# Changing a nanobody against a cupin domain-containing protein

Target, a cupin domain-containing protein from Betaproteobacteria: MVRRIVTIDNDQDRSFALADDHLQNPLLDPARPGFFRQKIWLTDSSPAVIHDLAWIDDVPELLEPLAGGSIFHIYQFPPDRVWLENIDAKKIASFYKSVNAEHAMQTEQNLHPYLQKTQTLDLCVILKGEISLILDKETVVLHEGDTVVQRATRHAWSNHSSTPCVIAISSHCAK

Starting nanobody, numbered sequentially along the chain: DVQLVESGGGLVQPGGSLRLSCAASESISNFNTMAWYRQGPGEQRELVAVIHIEGLTKYADSVKGRFTISRDNAKNMVYLLMSNLRPEDTAVYYCNRALRGPWGQGTQVTVSS

A model of the two together, with the target as the first chain:
């Protein structure tokens, strides 16, 4: 359960918490029990538009941000051993369809079931646990506090450990 | 989950006033902010006014100076006093916590010439 605080100034330039909530209803993947993705915030432009009370709240779940925008998520990846034995192509495709990202699937390679490629610059930090970043030519083991700059390359997140891994990812629309 | 029931909407002439009420099924003292939203025909829902538990307020530019939000934590009520109403204020008005769904039925406000 992810706590989110959103700040705002009142009309006298005094700041306060517009929201302080434990967020509910993260995106789940039925094929990976223990997986979740919690959307924290999104922008639809750069520079980000900060208006008084305006915000974007009715955007469907997306893997890639809106054009010119960004999305900040918290991910949890369960150990691969929890789901790998029962995975199939239909379940994988269903997940990517639910986030409008069937085009990101890399189904012609057997490196990992969730190998993907997005038109995004992803800024990542490992918040808890450990995970492997799967690339075509190498695998990089990551631990709490490690960072990744994912520059629109083919990749997968593979949790070879016995505990969940939590990752913060800010995805930015890229060309 | 908290049930929120909006009331007080209606048909009003331009320049008129209405007071909207929001009744909560449980204590709103547990919520840092309460808010009023509105959704006009074919429009996205927008946040109109917020009130923090300590009484701090913020208004959308379109309603600033015309609308007043208040909360009565003892009665579990939130209010929106709307004055100098304009046709563009026509919408279904909703009460909730800031930046939160799901939404109830709302209360219709219609400002017609």
């Amino acid at each position: 359960m992810v706590r989110r605080i959103v700040t705002i100034d009142n009309d006298q330039d005094r700041s306060f918490a517009l929201a302080d909530d434990h967020l509910q209803n993260p995106l789940l993947d039925p094929a990976r029990p223990g997986f979740f993705r919690q959307k924290i915030w999104l922008t639809d432009s750069s520079p980000a538009v900060i208006h008084d009370l305006a915000w974007i709240d009715d955007v469907p779940e997306l893997l890639e941000p809106l054009a010119g925008g960004s999305i900040f998520h918290i991910y949890q990846f369960p150990p691969d051993r929890v789901w790998l034995e029962n995975i199939d192509a239909k379940k994988i495709a269903s997940f990517y369809k639910s986030v409008n990202a069937e085009h990101a699937m890399q189904t012609e390679q057997n490196l990992h079931p969730y190998l993907q490629k997005t038109q995004t610059l992803d800024l990542c930090v490992i918040l808890k646990g450990e995970i492997s970043l799967i690339l075509d030519k190498e695998t990089v083991v990551l631990h709490e506090g490690d960072t990744v700059v994912q520059r629109a390359t083919r990749h997968a997140w593979s949790n070879h450990s016995s505990t969940p891994c939590v990752i913060a990812i800010s995805s930015h629309c890229a060309k | 989950d908290v049930q929120l029931v909006e009331s007080g909407g209606g048909l009003v002439q331009p320049g008129g006033s209405l007071r909207l009420s929001c009744a909560a099924s449980e204590s709103i003292s547990n919520f840092n902010t309460m808010a009023w939203y509105r959704q006009g025909p074919g429009e996205q829902r927008e946040l109109v006014a917020v009130i923090h538990i300590e009484g701090l307020t913020k208004y959308a530019d379109s309603v600033k100076g015309r609308f007043t939000i208040s909360r009565d934590n003892a009665k579990n009520m939130v209010y929106l006093l709307m004055s100098n109403l304009r046709p563009e204020d026509t919408a279904v008005y909703y009460c909730n916590r800031a930046l939160r769904g799901p939404w109830g039925q709302g209360t219709q406000v219609t400002v017609s010439s």

All structures and binding outcomes here are predictions, with no experimental measurements behind them.

## T33L, Y59V and R97Y

Is the candidate with T33L, Y59V and R97Y predicted to be a stronger binder than the starting design?

Result: No, far weaker. In the starting binder, Thr33 in CDR1 rests against the target's Leu18 and hydrogen-bonds to its backbone. Arg97 in CDR3 forms a salt bridge with target Asp21, while Tyr59 in CDR2 is peripheral. Leucine lacks threonine's hydroxyl and tyrosine lacks arginine's charge, so both polar links may suffer. The candidate cannot be placed reliably on the target, leaving its contacts unknown.

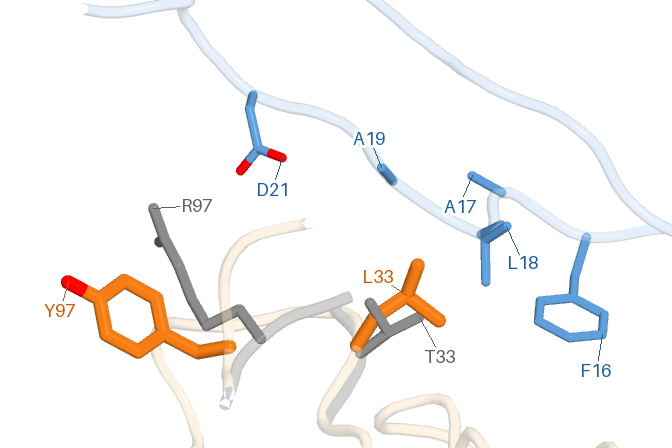
T33L and R97Y overlaid on the earlier pose near target Leu18 and Asp21, with old side chains gray, new ones orange and target residues blue. Only one of the repeated predictions is pictured each time, with dashes for its possible hydrogen bonds; a bond that most other predictions lack is treated as absent in the text.

## K58R and A98I

How should the K58R, A98I candidate rank against the best design so far in predicted binding?

Result: Far below it. The binder's Lys58 in CDR2 lies against target Ile8, Asp52 and Leu53, hydrogen-bonds to the Asp9 backbone and pairs with the charges of Asp11 and Asp52. Its Ala98 in CDR3 touches target Leu18. Arginine keeps the positive charge, so crowding by isoleucine is a plausible cause, though no dependable complex emerges to show it.

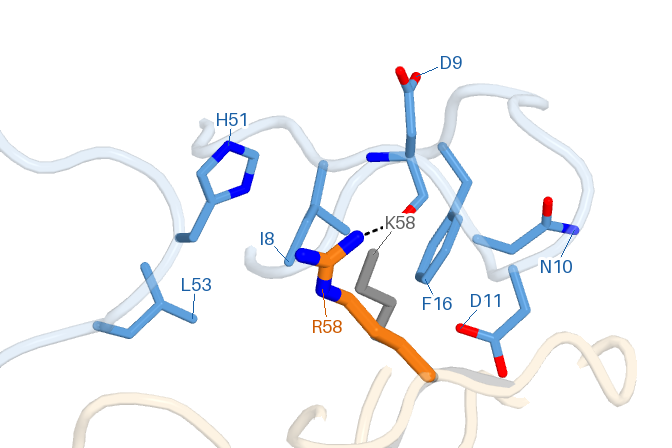
K58R beside target Ile8, Asp9 and Asp11.

## L56F and L99V

Were the binder to carry L56F and L99V, how would its predicted binding compare with the best design so far?

Result: Likely far worse. The binder's Leu56 in CDR2 leans on target Phe16, and its Leu99 in CDR3 sits among target Val6, Leu18, Trp41 and Trp55. Both replacements stay hydrophobic, yet the binding position becomes uncertain. Shape may matter here: valine reaches less far, and phenylalanine needs more room.

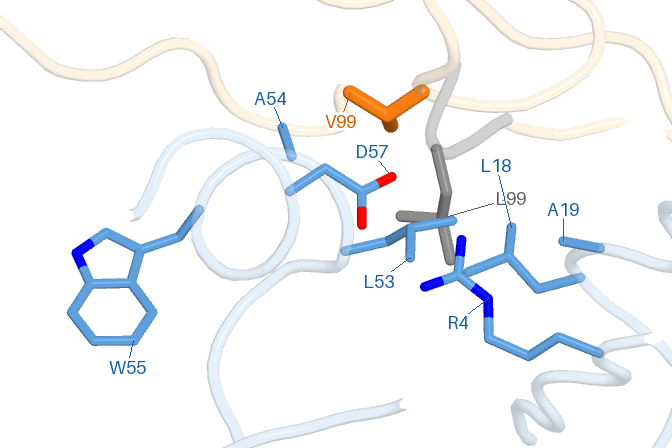
L99V near target Leu18 and Trp55.

## L56R, Y59L and R100K

Do L56R, Y59L and R100K leave predicted binding unchanged?

Result: No, it falls sharply. Arginine puts a long, charged side chain where the binder's Leu56 meets target Phe16, perhaps a poor match for that surface. The binder's Tyr59 and its CDR3 residue Arg100 only graze the target, the latter at Asp21 and Gln24. With no trustworthy model of the new complex, the cause stays open.

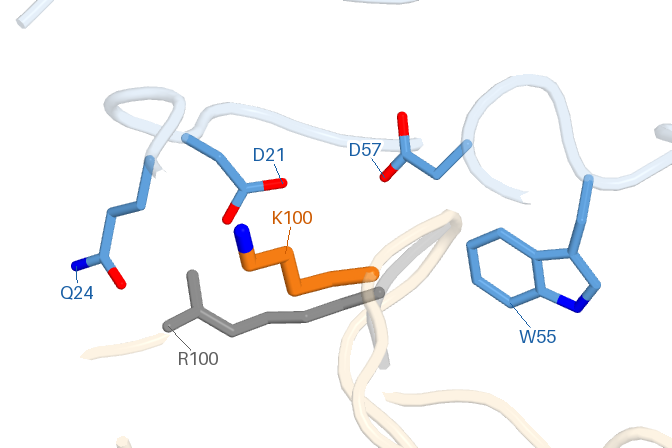
R100K near target Asp21 and Gln24.

## T33Y, T57M and L99F

Is the T33Y, T57M, L99F candidate expected to bind more tightly than the best design so far?

Result: No, much more weakly. Aromatic rings replace two binder residues that lie against target Leu18, and they may be too large for that space. The binder's Thr57 in CDR2 only skims target Asn10 and Asp11. The prediction settles on no clear arrangement, so crowding remains an inference.

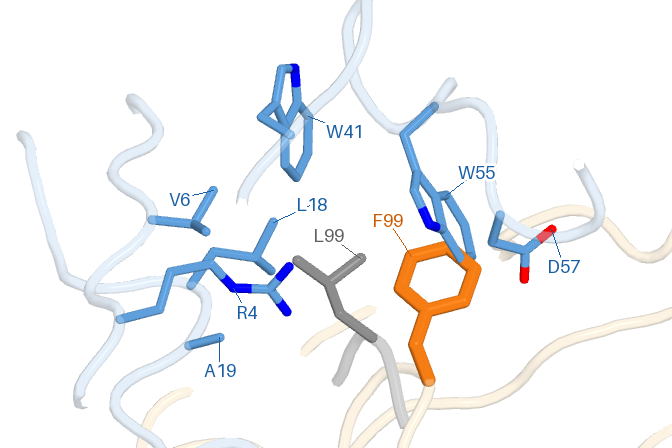
L99F overlaid on the earlier pose near target Val6, Leu18, Trp41 and Trp55.

## L56F, K58H and R100A

Is the candidate with L56F, K58H and R100A predicted to be a stronger binder than the best design so far?

Result: No, weaker. Histidine is shorter than the binder's Lys58 and mostly uncharged, so it probably cannot keep the salt bridges to target Asp11 and Asp52. The changes at binder positions 56 and 100 may also contribute, and the model is too uncertain to separate them.

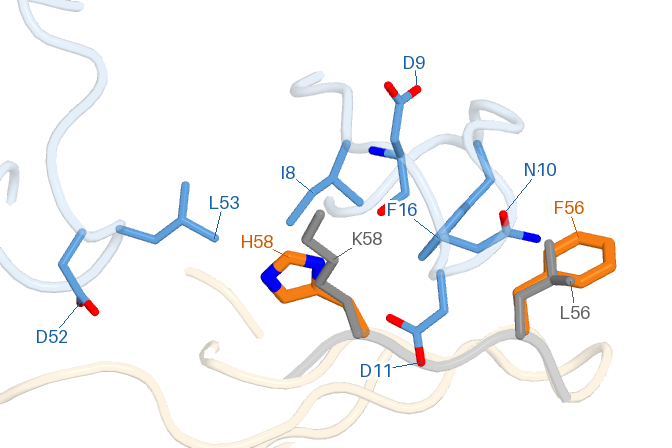
K58H and L56F near target Asp11, Phe16 and Asp52.

## K58A and A98W

Where should the K58A, A98W candidate rank against the best design so far in predicted binding?

Result: Far below it. Alanine removes the reach and charge that the binder's Lys58 offers the target's aspartates. Tryptophan puts the largest side chain where a methyl group meets target Leu18. Either could explain why no convincing complex is found.

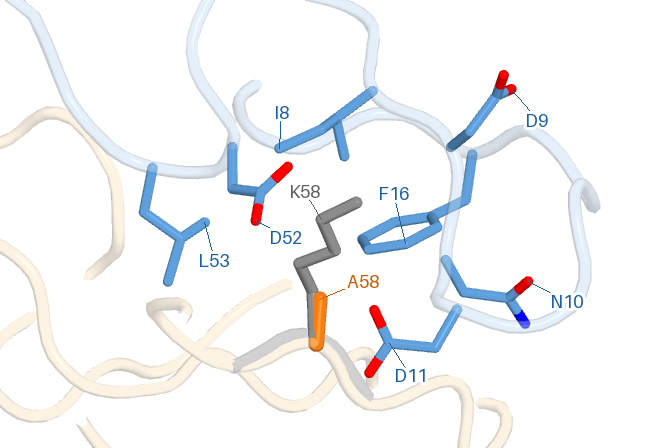
K58A overlaid on the earlier pose near target Ile8, Asp11 and Asp52.

## T57A, K58D and Y59L

With T57A, K58D and Y59L, how would predicted binding compare with the best design so far?

Result: Likely far worse. The binder's Thr57 and Tyr59 make only glancing contact, but aspartate at position 58 reverses the charge facing target Asp11 and Asp52. Repulsion is a reasonable explanation, although the candidate's placement is unresolved.

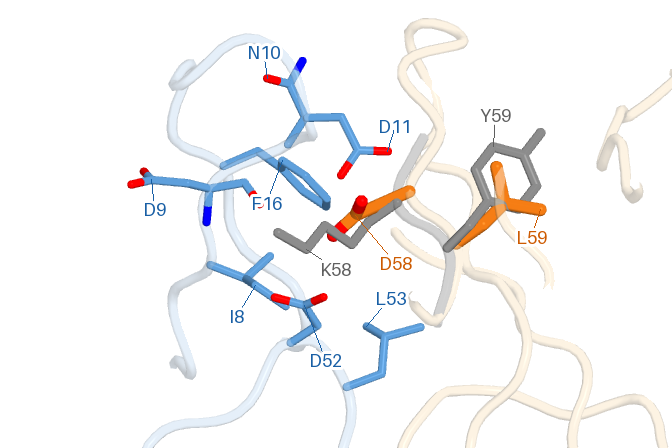
K58D and Y59L overlaid on the earlier pose near target Asp11, Asp52 and Leu53.

## S29A, L56N and A98G

Do S29A, L56N and A98G leave predicted binding unchanged?

Result: No, it goes up, and this candidate becomes the best design so far. The binder's Asn56 trades leucine's contact with target Phe16 for a hydrogen bond to Asn10, a natural partner for an amide. Its Gly98 only brushes target Leu18 and Ala19, and position 29 in CDR1 has no lasting contact before or after.

The binder's framework contacts also rearrange: Tyr37 moves from target Trp55 to Ala54, Gln44 meets Trp55, and Arg45 meets Ala54. Binder Leu47 loses target Leu53, and binder Thr33 now bonds to the backbone of Ala17 instead of Leu18. The new hydrogen bond and the room left by glycine may both help, but neither is tested alone.

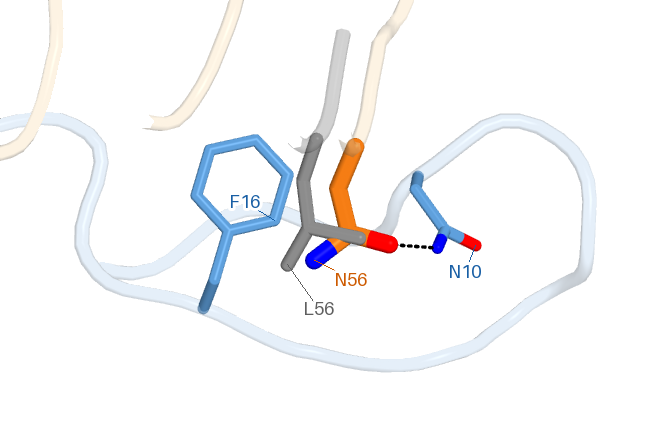
L56N beside target Asn10 and Phe16.

## T33I, Y59A and R97S

Is the T33I, Y59A, R97S candidate expected to bind more tightly than the best design so far?

Result: No, more weakly. The binder's Ile33 still touches target Leu18 but loses the hydrogen bond to Ala17, and its Ser97 gives up the salt bridge to target Asp21. Binder Ala59 keeps a hydrogen bond to target Asp11, which uses the binder's backbone. The nanobody also shifts, pulling its Gln44 and Arg45 away from target Trp55, Ala54 and Asp58. Together, these losses plausibly explain the decline.

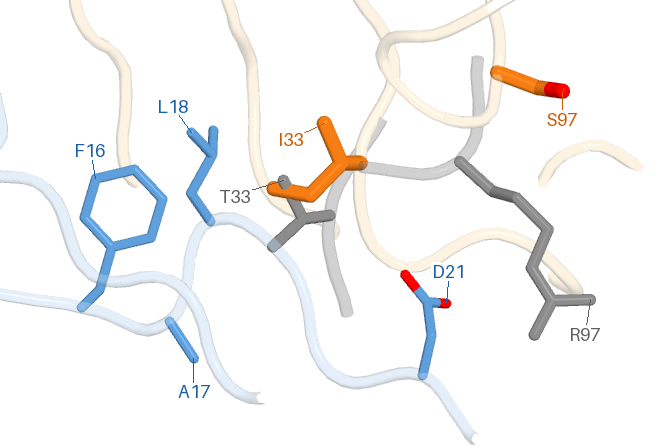
T33I and R97S near target Ala17, Leu18 and Asp21.

## N56L and L99G

Is the candidate with N56L and L99G predicted to be a stronger binder than the best design so far?

Result: No, far weaker. Restoring leucine at binder position 56 removes the amide that bonds to target Asn10. Glycine at 99 removes the side chain lying against target Trp41 and Ala54, and may loosen the backbone that bonds to Arg4. Both are likely costs, though the complex cannot be modelled with confidence.

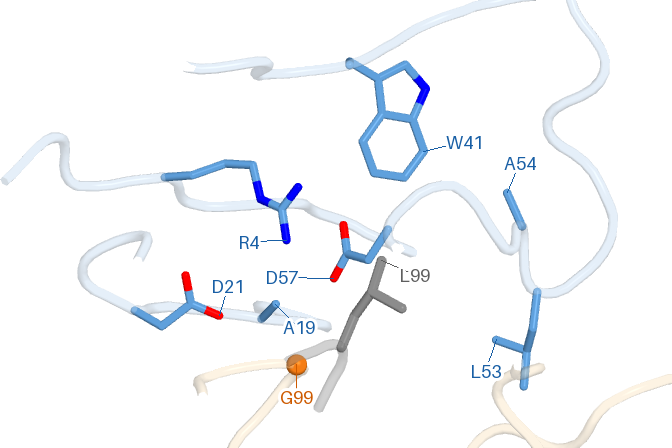
L99G near target Arg4, Trp41 and Ala54.

## V50W, H52Y and K58H

How should the V50W, H52Y, K58H candidate rank against the best design so far in predicted binding?

Result: Far below it. In the binder's CDR2, Val50 touches target Phe16 and Leu18, His52 touches Phe16, and Lys58 now lies along Ile8 and Asn10. Larger rings at 50 and 52 may overfill a surface that is already covered, while histidine shortens the reach at 58. No reliable structure is available to check this.

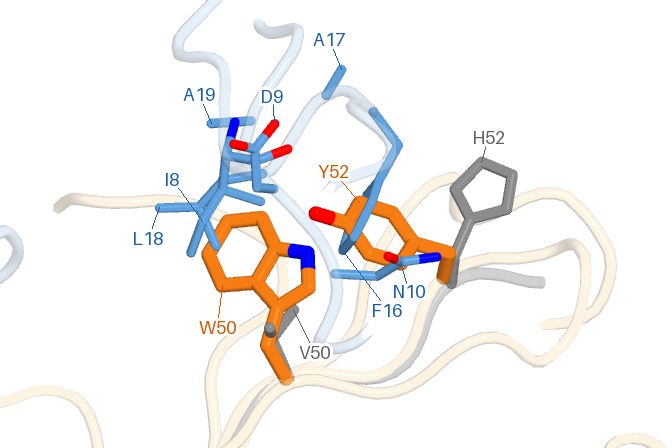
V50W and H52Y overlaid on the earlier pose near target Phe16 and Leu18.

## K58R and G101S

Were the binder to carry K58R and G101S, how would its predicted binding compare with the best design so far?

Result: Likely better, and both changes are carried forward. The binder's Arg58 keeps lysine's contacts with target Ile8 and Asn10 and adds a hydrogen bond to the Asp9 backbone. In CDR3, Ser101 hydrogen-bonds to target Asp57, which glycine only grazes. Either bond could account for the gain. The earlier loss with K58R may therefore reflect its partner A98I or the different starting interface.

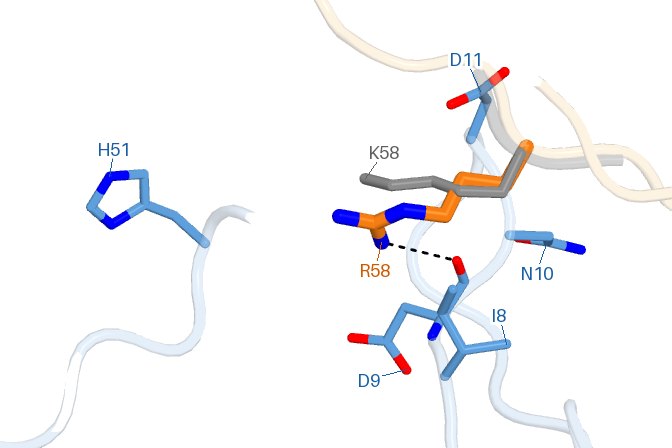
K58R beside target Ile8, Asp9 and Asn10.

## T33Y, L99W and S101K

Do T33Y, L99W and S101K leave predicted binding unchanged?

Result: No, it drops steeply. Large rings replace the binder's Thr33, which bonds to target Ala17, and its Leu99, which lies against target Trp41. Lysine could in principle pair with target Asp57, but it is much longer than the serine bonded there. Excess bulk is a plausible cause, with no well-defined complex to confirm it.

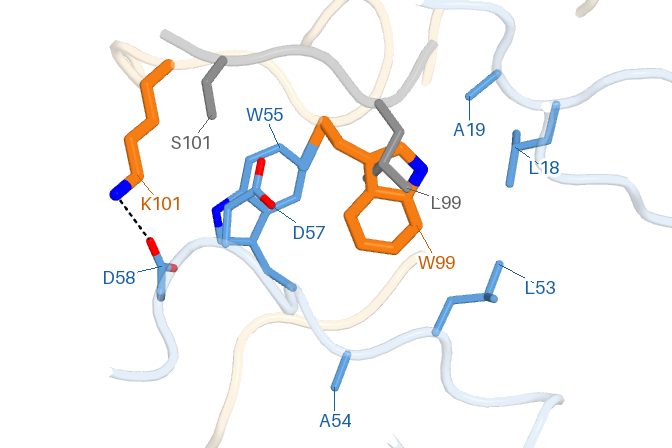
L99W and S101K near target Leu18, Ala54 and Asp57.

## R58N and G98P

Is the R58N, G98P candidate expected to bind more tightly than the best design so far?

Result: No, far more weakly. Asparagine may be too short to match the binder's Arg58 in reaching target Ile8, Asn10 and the Asp9 backbone. Proline restricts CDR3 where glycine allows flexibility beside target Leu18. The binder's position is left in doubt, so both explanations are tentative.

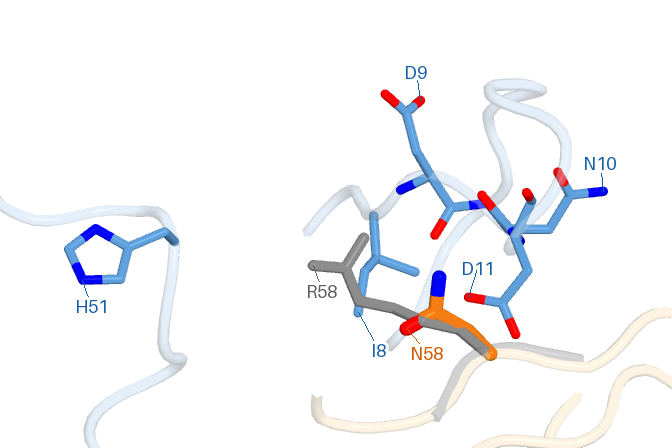
R58N overlaid on the earlier pose near target Ile8, Asp9 and Asn10.

## N32K and T33S

Is the candidate with N32K and T33S predicted to be a stronger binder than the best design so far?

Result: Yes, stronger, and both changes are kept. The binder's Asn32 in CDR1 has no lasting contact, whereas Lys32 reaches target Asp20 and forms a salt bridge, despite the like charge of target Arg3 nearby. Binder Ser33 retains a hydroxyl, the bond to the target's Ala17 backbone and the contact with Leu18.

Elsewhere, binder Asn56 gains contact with target Phe16, Arg97 pairs with target Asp21, and Arg100 bonds to the target's His22 backbone. The Lys32 salt bridge is an appealing explanation, but the smaller serine may also help the loops settle.

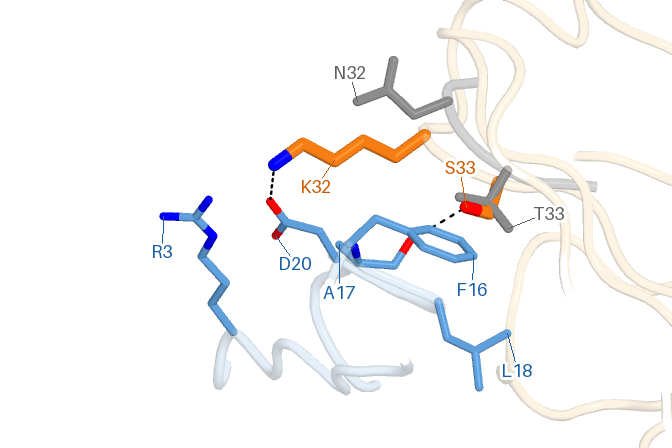
T33S and N32K near target Arg3, Ala17, Leu18 and Asp20.

## S33R, G98Y and L99I

Where should the S33R, G98Y, L99I candidate rank against the best design so far in predicted binding?

Result: Far below it. Arginine and tyrosine replace two very small binder residues beside target Leu18, probably crowding it. Isoleucine at binder position 99 branches closer to the backbone than leucine and may fit target Trp41 and Ala54 less well. The modelling gives no firm picture of the new contacts.

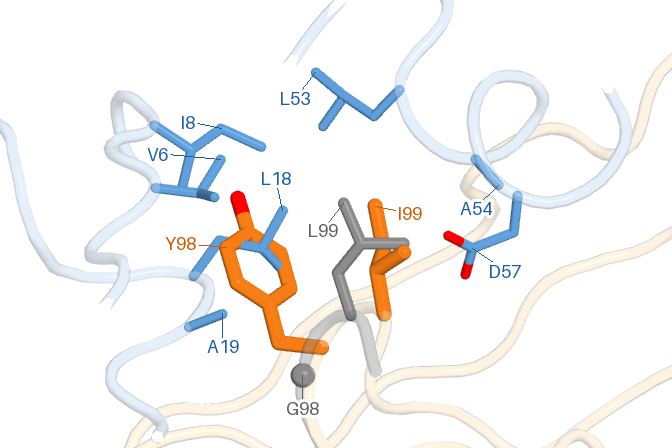
L99I and G98Y overlaid on the earlier pose near target Leu18, Ala19 and Ala54.

## G98T, L99W and S101G

With G98T, L99W and S101G, how would predicted binding compare with the best design so far?

Result: Likely far worse. The binder's Thr98 presses on target Leu18. Its Trp99 keeps contact with target Trp41 and Ala54, adds Val6 and Leu18, and bonds to the Leu53 backbone, but loses the bond to Arg4. Binder Gly101 makes a backbone hydrogen bond to target Asp57, and binder Ser33 gains one to the Leu18 backbone.

Meanwhile, the binder's Lys32 moves away from target Arg3, and its Arg45 loses target Ala54 and the salt bridge with Asp58. A bulkier CDR3 may displace the framework, but the contacts alone do not explain so large a drop.

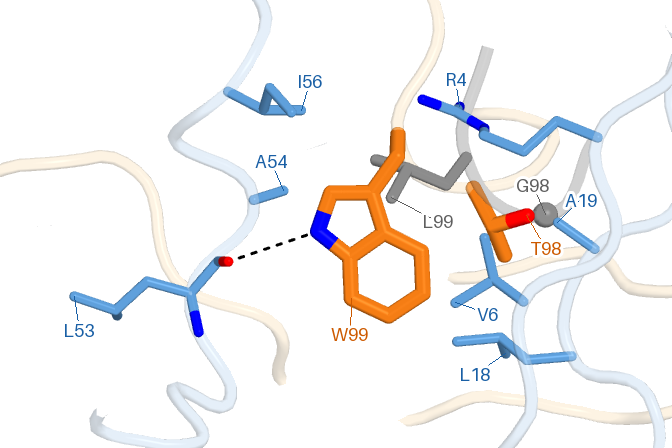
L99W and G98T near target Val6, Leu18, Leu53 and Ala54.

## The overall best design

The best design carries S29A, N32K, T33S, L56N, K58R, A98G and G101S. It is predicted to bind far better than the starting nanobody, with a confidently modelled interface.

Final sequence: DVQLVESGGGLVQPGGSLRLSCAASESIANFKSMAWYRQGPGEQRELVAVIHIEGNTRYADSVKGRFTISRDNAKNMVYLLMSNLRPEDTAVYYCNRGLRSPWGQGTQVTVSS

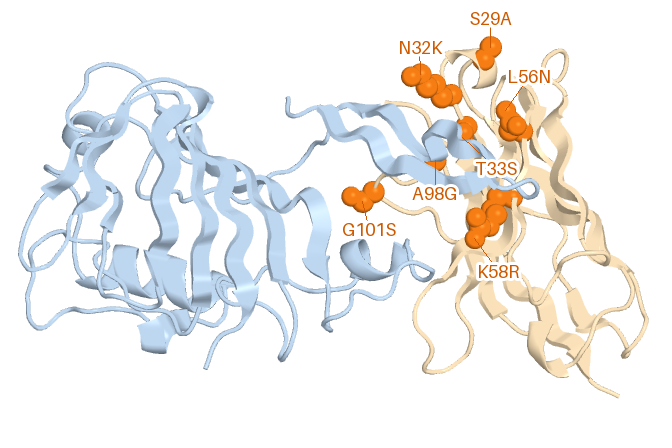
The whole final complex, with the target pale blue, the binder pale orange and side chains that differ from the start as orange spheres.

## What this target wants from a binder

Because every candidate combines changes, these preferences are inferences about individual positions.

The predictions favor positive charges facing the target's acidic residues: binder Lys32 at Asp20, Arg97 and Arg100 at Asp21, Lys64 at Asp11, and Arg45 at Asp58. They also favor a long, basic side chain at binder position 58, where arginine lies on target Ile8 and bonds to the Asp9 backbone. Binder Asn56 supplies an amide for target Asn10, while positions 57 and 59 hold target Asp11 through their backbones.

Around target Phe16 and Leu18, the predictions favor modest size: a small hydroxyl side chain at binder position 33, glycine at 98, and the original Val50 and His52. Binder Leu99 stays against target Trp41 and Ala54, and every candidate replacing it ranks far lower. The binder's framework residues Tyr37, Gln44, Arg45 and Trp103 cover the target's helical stretch from Ala54 to Asp58.

The predictions argue against bulk at binder positions 33 and 98, short or acidic residues at 58, and giving up Arg97 or Leu99.